Nanobody recognition of a serine aminopeptidase S33 domain-containing protein

An exposed strand edge poses a mixed chemical problem: its backbone offers hydrogen bonds with strict geometry, while the side chains around it range from charged to aromatic. The site considered here belongs to a serine aminopeptidase S33 domain-containing protein from Bacillaceae. Nothing is measured in a laboratory; structures and effects alike are computed predictions.

Target sequence: MHIRPAKELFLKGNDKGILLLHSYTSHTRDMKKLAEYLNKQIDCTCYVPLFNGHGEQSESLLTTTIHDWWKDVQEAYDFLQTQGVKKISVIGLSVGGIFTLKLAQEKPIDRLIVMSVPKDRTP

Starting nanobody: QVQLQESGGGLVQAGGSLRLSCAASGRTDRLVLMGWFRQAPGKEREFVAAISWDLRRIKYVDSVKGRFTISRDNSKNTVYLEMNSLKPEDTAVYYCGADKIYVTGAIEEDDYDYWGQGTQVTVSS

Predicted structure:
Amino acid sequence: MHIRPAKELFLKGNDKGILLLHSYTSHTRDMKKLAEYLNKQIDCTCYVPLFNGHGEQSESLLTTTIHDWWKDVQEAYDFLQTQGVKKISVIGLSVGGIFTLKLAQEKPIDRLIVMSVPKDRTP
Amino acid sequence: QVQLQESGGGLVQAGGSLRLSCAASGRTDRLVLMGWFRQAPGKEREFVAAISWDLRRIKYVDSVKGRFTISRDNSKNTVYLEMNSLKPEDTAVYYCGADKIYVTGAIEEDDYDYWGQGTQVTVSS
């Protein structure tokens, strides 16, 4: 079984935007399921970004700085703002939770949810 | 709830050009991904090109880069495939695909829920 790298996902919905931030390739599938669920249940517009160097081989992570990841998070928020949404809520998993809290200090956020990293799971 | 209709196929000599169109109708306001696949006789359907709703995310299979151009007119809910420098190996039924979810790459059939009926492109040597 191949573990796929993190992917950028976008689902168009109503004017309620949800930015889903994850920190690890294995979390992309869970964020996809959550984004689809939210879109189906409350018709929100959802974005799951690919971070610079995130989801790549370990060499790519070594060349990525926290500043580059933070820049990508800010760009993801700004991208979602351009999609006709009036309010943005943010859901962060693991390291994405840290960026969620930081983003909330600098940008308008309607709601935020931070989820801890569960124990490492291997198939 | 979404219908896709391809047009523009036909017979053309090698080196020639064709422009395919795919018009979407029905509930099209949520289509964030549109693309083209093709299927030659006896082969699996293969990815050709894809374009996002915001026109900023475009992907081509390597064999068509520089020869084919995908574009999209959101006011007409239509995606196009401009095919230049056609080769006999481009002969196939070309299918338009669309989806409500954009995903990076978007090169798999399973990335697309909606499909057209196909349009035949035949390139003679």

In the starting model, CDR3 residues Tyr102 and Thr104 pair with the backbone of target Phe10 and Glu8. Binder Arg30 and Arg57 form salt bridges with target Asp43 and Glu8, respectively. All substitutions are in the binder, and each step is compared with the parent sequence, the best design up to that point.

Step 1. The substitutions are p.Asp54Asn in CDR2 and p.Lys100Arg in CDR3. Asp54 only grazes target Phe79, and Lys100 brushes target Phe10, Leu11 and Lys12. Predicted affinity increases, and both are carried forward. Asn54 rests on target Phe10 and hydrogen-bonds to target Gln83, while Arg100 bonds to target Asn39. Binder Leu55 now meets target Glu8, Tyr47 and Phe79, although Trp53 leaves target Phe10. Removing a charge may let CDR2 settle against the aromatic rings, but neither substitution is isolated here.

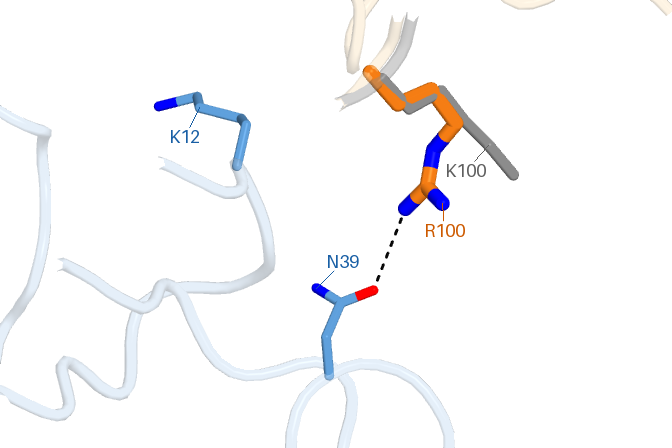
The p.Lys100Arg substitution, with the old side chain gray, the new one orange, and target Lys12 and Asn39 blue. Throughout, dashed lines are the polar contacts of just the one model drawn; the text goes by what most predictions agree on, which may be fewer bonds.

Step 2. Here p.Arg57Gly accompanies p.Tyr102Met. Arg57 forms a salt bridge with target Glu8; Tyr102 lies against that glutamate and pairs with the target Phe10 backbone. The predicted effect is strongly negative. No reliable bound arrangement emerges, so loss of the ion pair is only a plausible cause.

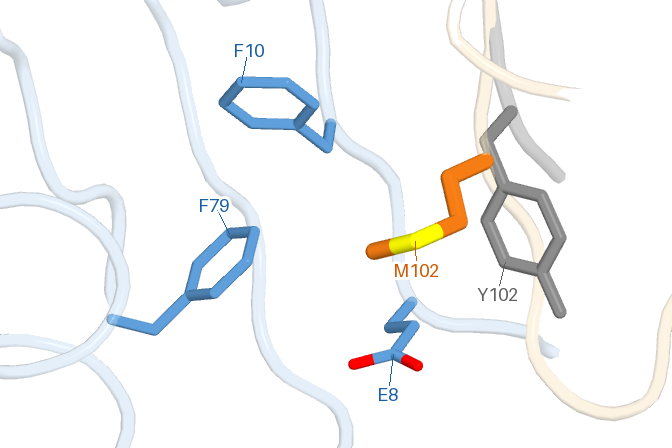
The p.Tyr102Met substitution beside target Glu8, Phe10 and Phe79.

Step 3. The pair p.Tyr102His and p.Thr104Arg alters both strand-pairing residues, which also touch target Glu8 and Lys7, respectively. Predicted binding is much weaker, and the nanobody cannot be placed with confidence. Arginine may be too bulky here, or be repelled by target Lys7, though histidine could also contribute.

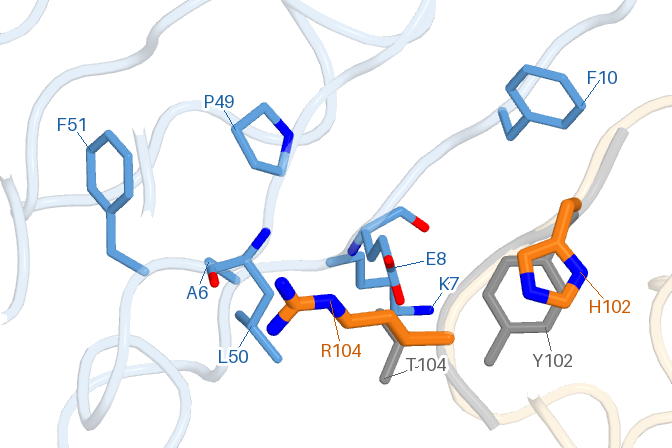
The p.Tyr102His and p.Thr104Arg variant laid onto the earlier pose, near target Lys7, Glu8 and Phe10.

Step 4. This time p.Thr104Arg comes with p.Ile101Val. Ile101 contacts target Leu11 and Glu36, and Thr104 sits against target Lys7 while bonding to the target Glu8 backbone. Predicted affinity falls steeply, leaving no dependable model of the complex. Suspicion rests on the recurring arginine, although shortening Ile101 may also cost nonpolar contact.

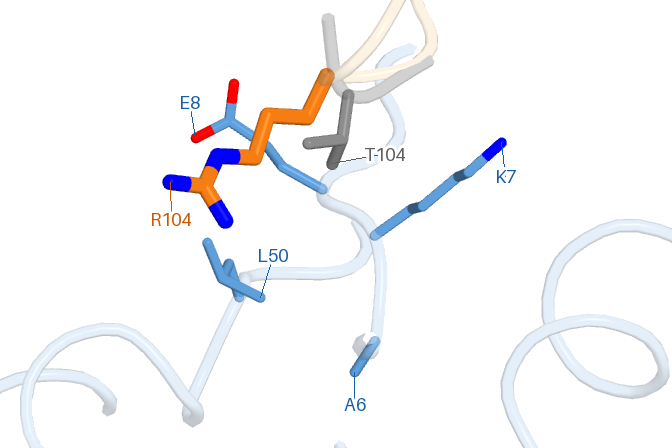
The p.Thr104Arg substitution with target Ala6, Lys7, Glu8 and Leu50.

Step 5. The substitutions p.Asn54Val and p.Arg100Glu replace the hydrogen-bond partners of target Gln83 and Asn39. The combination is predicted to be very harmful, and its contacts are uncertain. Valine has no polar side-chain group and glutamate reverses a charge; either could be responsible.

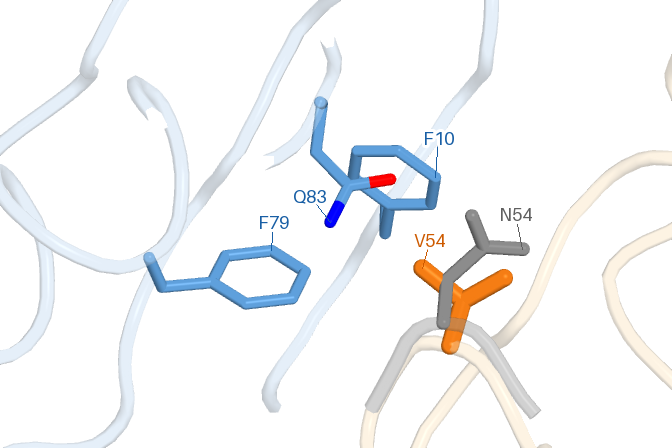
The p.Asn54Val substitution among target Phe10, Phe79 and Gln83.

Step 6. In CDR2, p.Arg56Pro changes a residue with no lasting target contact, while p.Thr104Ser removes a methyl group from the CDR3 residue touching target Lys7. The predicted effect is positive, and both join the parent sequence. Ser104 keeps the hydrogen bonds to target Glu8 and now leans on that residue. Binder Asn54 gains contact with target Phe79, and Tyr102 with target Phe10, while Leu55 leaves target Glu8. Serine may fit the strand more closely, or proline may steady CDR2.

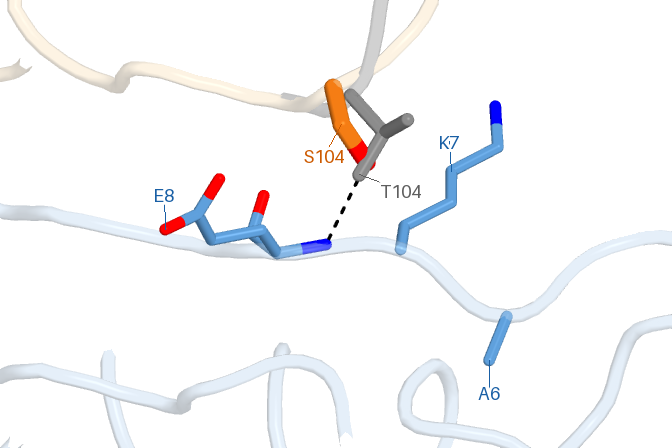
The p.Thr104Ser substitution alongside target Ala6, Lys7 and Glu8.

Step 7. The single substitution p.Trp53Leu shrinks a CDR2 residue that by now makes no consistent contact with the target. Predicted affinity rises, and leucine is retained. It makes no consistent contact either, though binder Ile101 gains one with target Leu9. The effect may be indirect; the local contacts do not explain it.

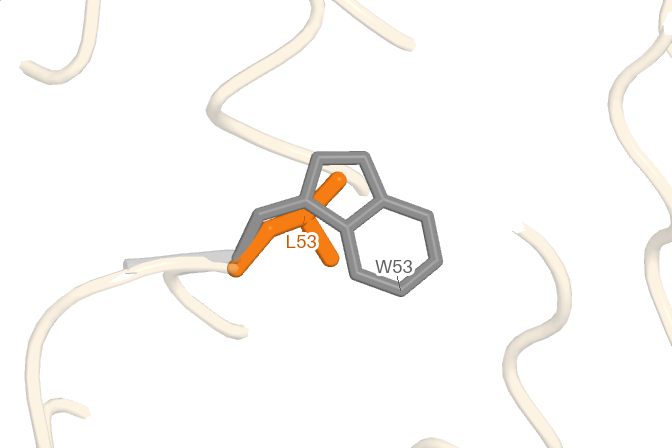
The p.Trp53Leu substitution, with no target residue near enough to draw.

Step 8. With p.Leu55Lys, a charged side chain replaces the leucine lying against target Tyr47 and Phe79. Predicted affinity decreases sharply. Yet the lysine still touches target Phe79, forms a salt bridge with target Glu8 and hydrogen-bonds to target Tyr47. These new bonds probably fail to repay the cost of stripping water from a charge and giving up leucine's nonpolar fit.

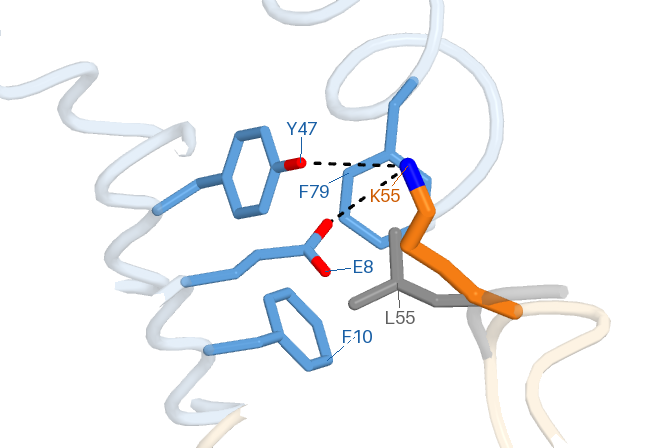
The p.Leu55Lys substitution with target Glu8, Phe10, Tyr47 and Phe79.

Step 9. Two side chains grow in p.Leu55Tyr and p.Ser104Arg. Leu55 contacts target Tyr47 and Phe79, and Ser104 bonds to target Glu8. The predicted effect is severely negative, with no trustworthy placement of the binder. Crowding is possible at either site, and the result matches the other variants bearing Arg104.

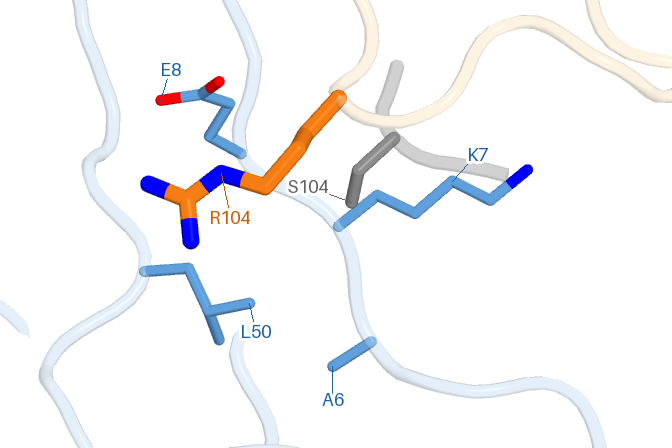
The p.Ser104Arg substitution near target Ala6, Lys7, Glu8 and Leu50.

Step 10. The adjacent substitutions p.Asn54Asp and p.Leu55Pro affect residues that together cover target Phe10, Tyr47 and Phe79 and bond to target Gln83. Predicted binding is far weaker, and the bound geometry is unresolved. Aspartate returns a charge to the aromatic patch, while proline may distort the loop and cover less of that surface.

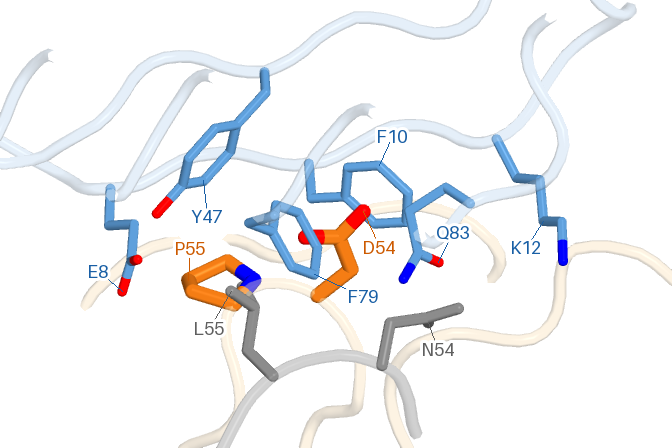
The p.Asn54Asp and p.Leu55Pro variant laid onto the earlier pose, near target Phe10, Tyr47, Phe79 and Gln83.

Step 11. Within CDR3, p.Tyr102Met is paired with p.Gly105Asp. Tyr102 lies across target Glu8 and Phe10, whereas Gly105 only skims target Lys7. Predicted affinity falls a long way. Met102 keeps the same partners and backbone pairing, and Asp105 hardly engages target Lys7, but binder Val103 loses its contact with that lysine. The aromatic ring or glycine's backbone freedom may matter; the contacts do not settle which.

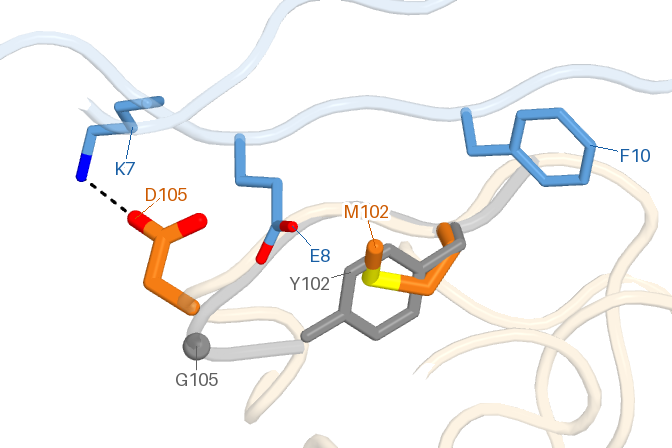
The p.Tyr102Met and p.Gly105Asp substitutions beside target Lys7, Glu8 and Phe10.

Step 12. Both p.Arg57Gln and p.Ser104Glu change partners of target Glu8, one forming a salt bridge and the other bonding to its backbone. Together they are predicted to be harmful. Gln57 offers a hydrogen bond in place of the ion pair, and Glu104 keeps the backbone pairing but loses serine's additional bond. A more negative surface probably suits this glutamate less well.

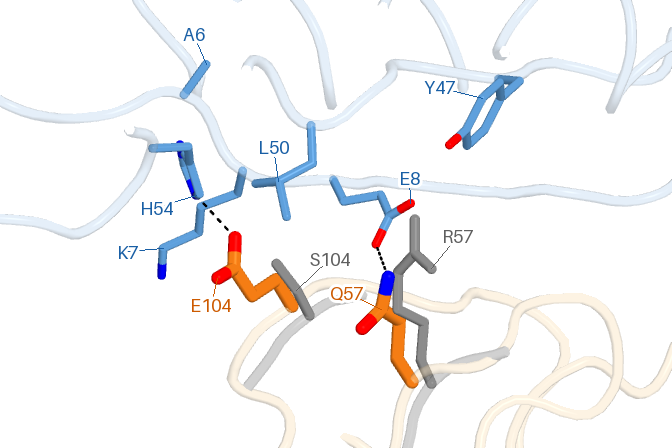
The p.Arg57Gln and p.Ser104Glu substitutions with target Lys7, Glu8 and Tyr47.

Step 13. In CDR1, p.Arg30Tyr replaces the residue that rests on target Lys12 and Gly13 and pairs with target Asp43; p.Ser104Asp replaces the serine bonded to target Glu8. Predicted affinity decreases greatly. Tyr30 keeps the same neighbours, with a hydrogen bond replacing the salt bridge, and Asp104 retains only the backbone pairing. Either loss may outweigh a regained bond between binder Arg100 and target Asn39.

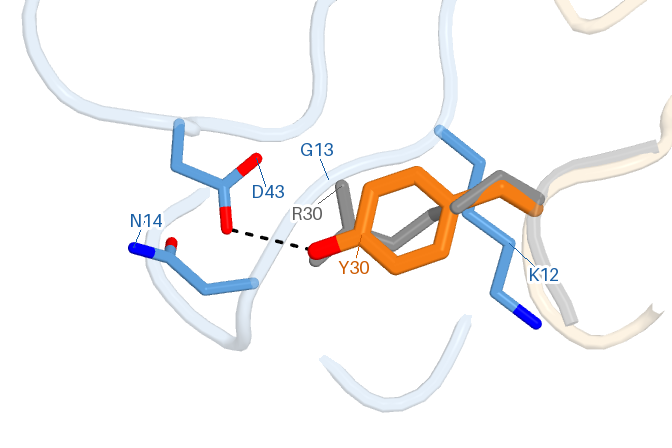
The p.Arg30Tyr substitution near target Lys12, Gly13, Asn14 and Asp43.

Step 14. Next, p.Leu55Ile reshapes the side chain on target Tyr47 and Phe79, and p.Ser104Pro alters the residue paired with target Glu8. The predicted effect is strongly negative, and no convincing complex results. Proline lacks the amide hydrogen used in strand pairing, making it the likelier cause, though isoleucine is not cleared.

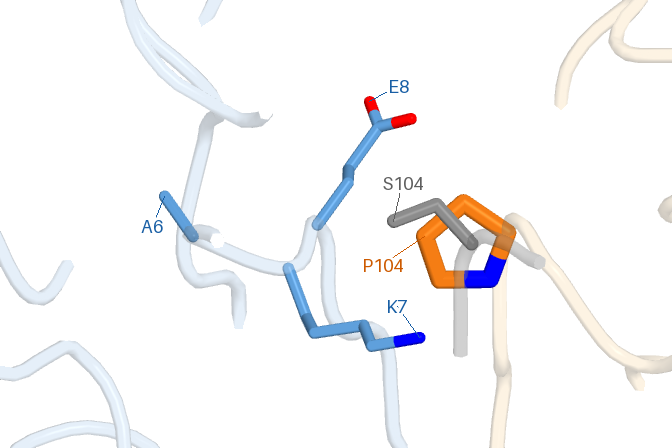
The p.Ser104Pro substitution laid onto the earlier pose, beside target Ala6, Lys7 and Glu8.

Step 15. The reversion p.Arg100Lys concerns an arginine that, in this parent sequence, only brushes target Phe10, Leu11, Lys12 and Asn39. It is predicted to be harmless, with no clear gain, so arginine stays. Lysine lightly touches target Phe10 and Leu11. This near equivalence suggests that p.Asp54Asn matters more in step 1, although the surrounding sequence now differs.

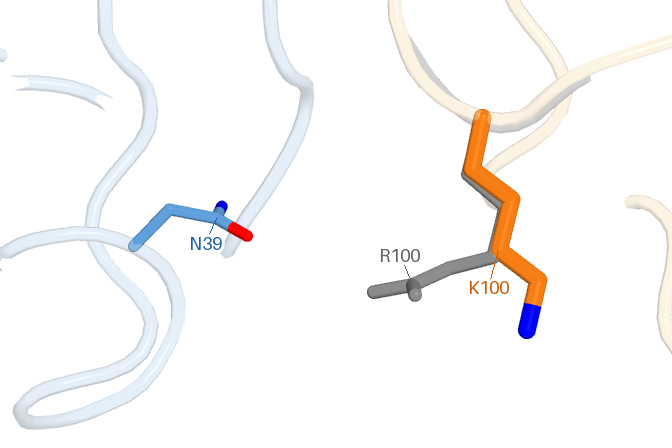
The p.Arg100Lys substitution beside target Asn39.

Step 16. Here p.Arg100Glu reverses the charge of that lightly engaged arginine, and p.Ser104Thr restores threonine opposite target Glu8. Predicted binding is much weaker. Glu100 grazes target Phe10 and Leu11, while Thr104 keeps the hydrogen bonds and again touches target Lys7. Since earlier parents accommodate threonine, the charge reversal is the likelier cause, perhaps through repulsion from target Glu36 or Asp43, but the contacts alone do not explain the loss.

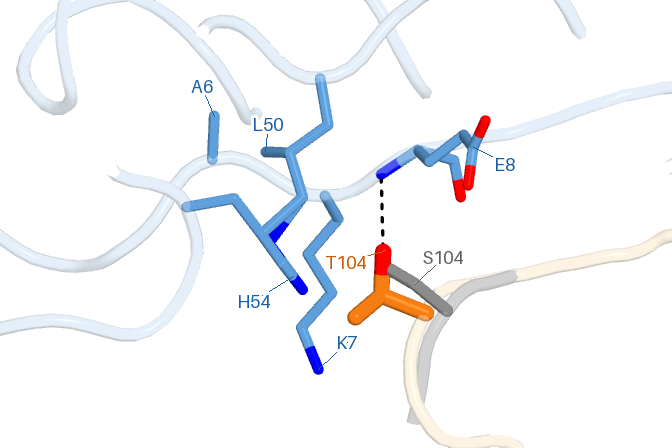
The p.Ser104Thr substitution with target Ala6, Lys7, Glu8, Leu50 and His54.

The best design is the one from step 7. It carries p.Trp53Leu, p.Asp54Asn, p.Arg56Pro, p.Lys100Arg and p.Thr104Ser, its interface is modelled with confidence, and its predicted binding is far stronger than at the start.

Final nanobody: QVQLQESGGGLVQAGGSLRLSCAASGRTDRLVLMGWFRQAPGKEREFVAAISLNLPRIKYVDSVKGRFTISRDNSKNTVYLEMNSLKPEDTAVYYCGADRIYVSGAIEEDDYDYWGQGTQVTVSS

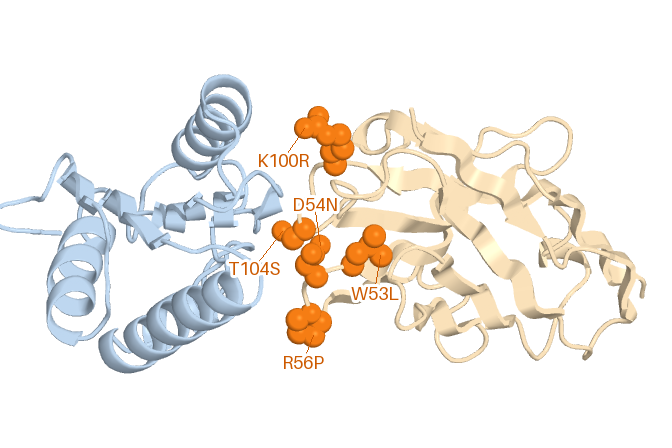
The whole final complex, with the target pale blue, the binder pale orange and the side chains that differ from the start as orange spheres.

The predictions favor a CDR3 that pairs with the target backbone at Glu8 and Phe10. The preferred loop has aromatic Tyr102, a small hydroxyl-bearing residue at 104, and nonpolar Ile101 and Val103 against target Leu9, Leu11 and Lys7. In CDR2, they favor neutral Asn54 bonded to target Gln83 and aliphatic Leu55 on target Tyr47 and Phe79, while CDR1 Val32 helps cover target Phe10. Binder Arg30 and Arg57 complement target Asp43 and Glu8. At the margins, leucine is preferred to tryptophan at binder position 53, and either arginine or lysine serves at 100.

The clearest thing to avoid is lysine at binder position 55, despite the polar bonds it adds. The predictions also disfavor arginine, proline or an acid at 104, an acid at 54 or 100, replacement of Tyr102, and loss of either salt bridge, although these cautions all rest on paired substitutions.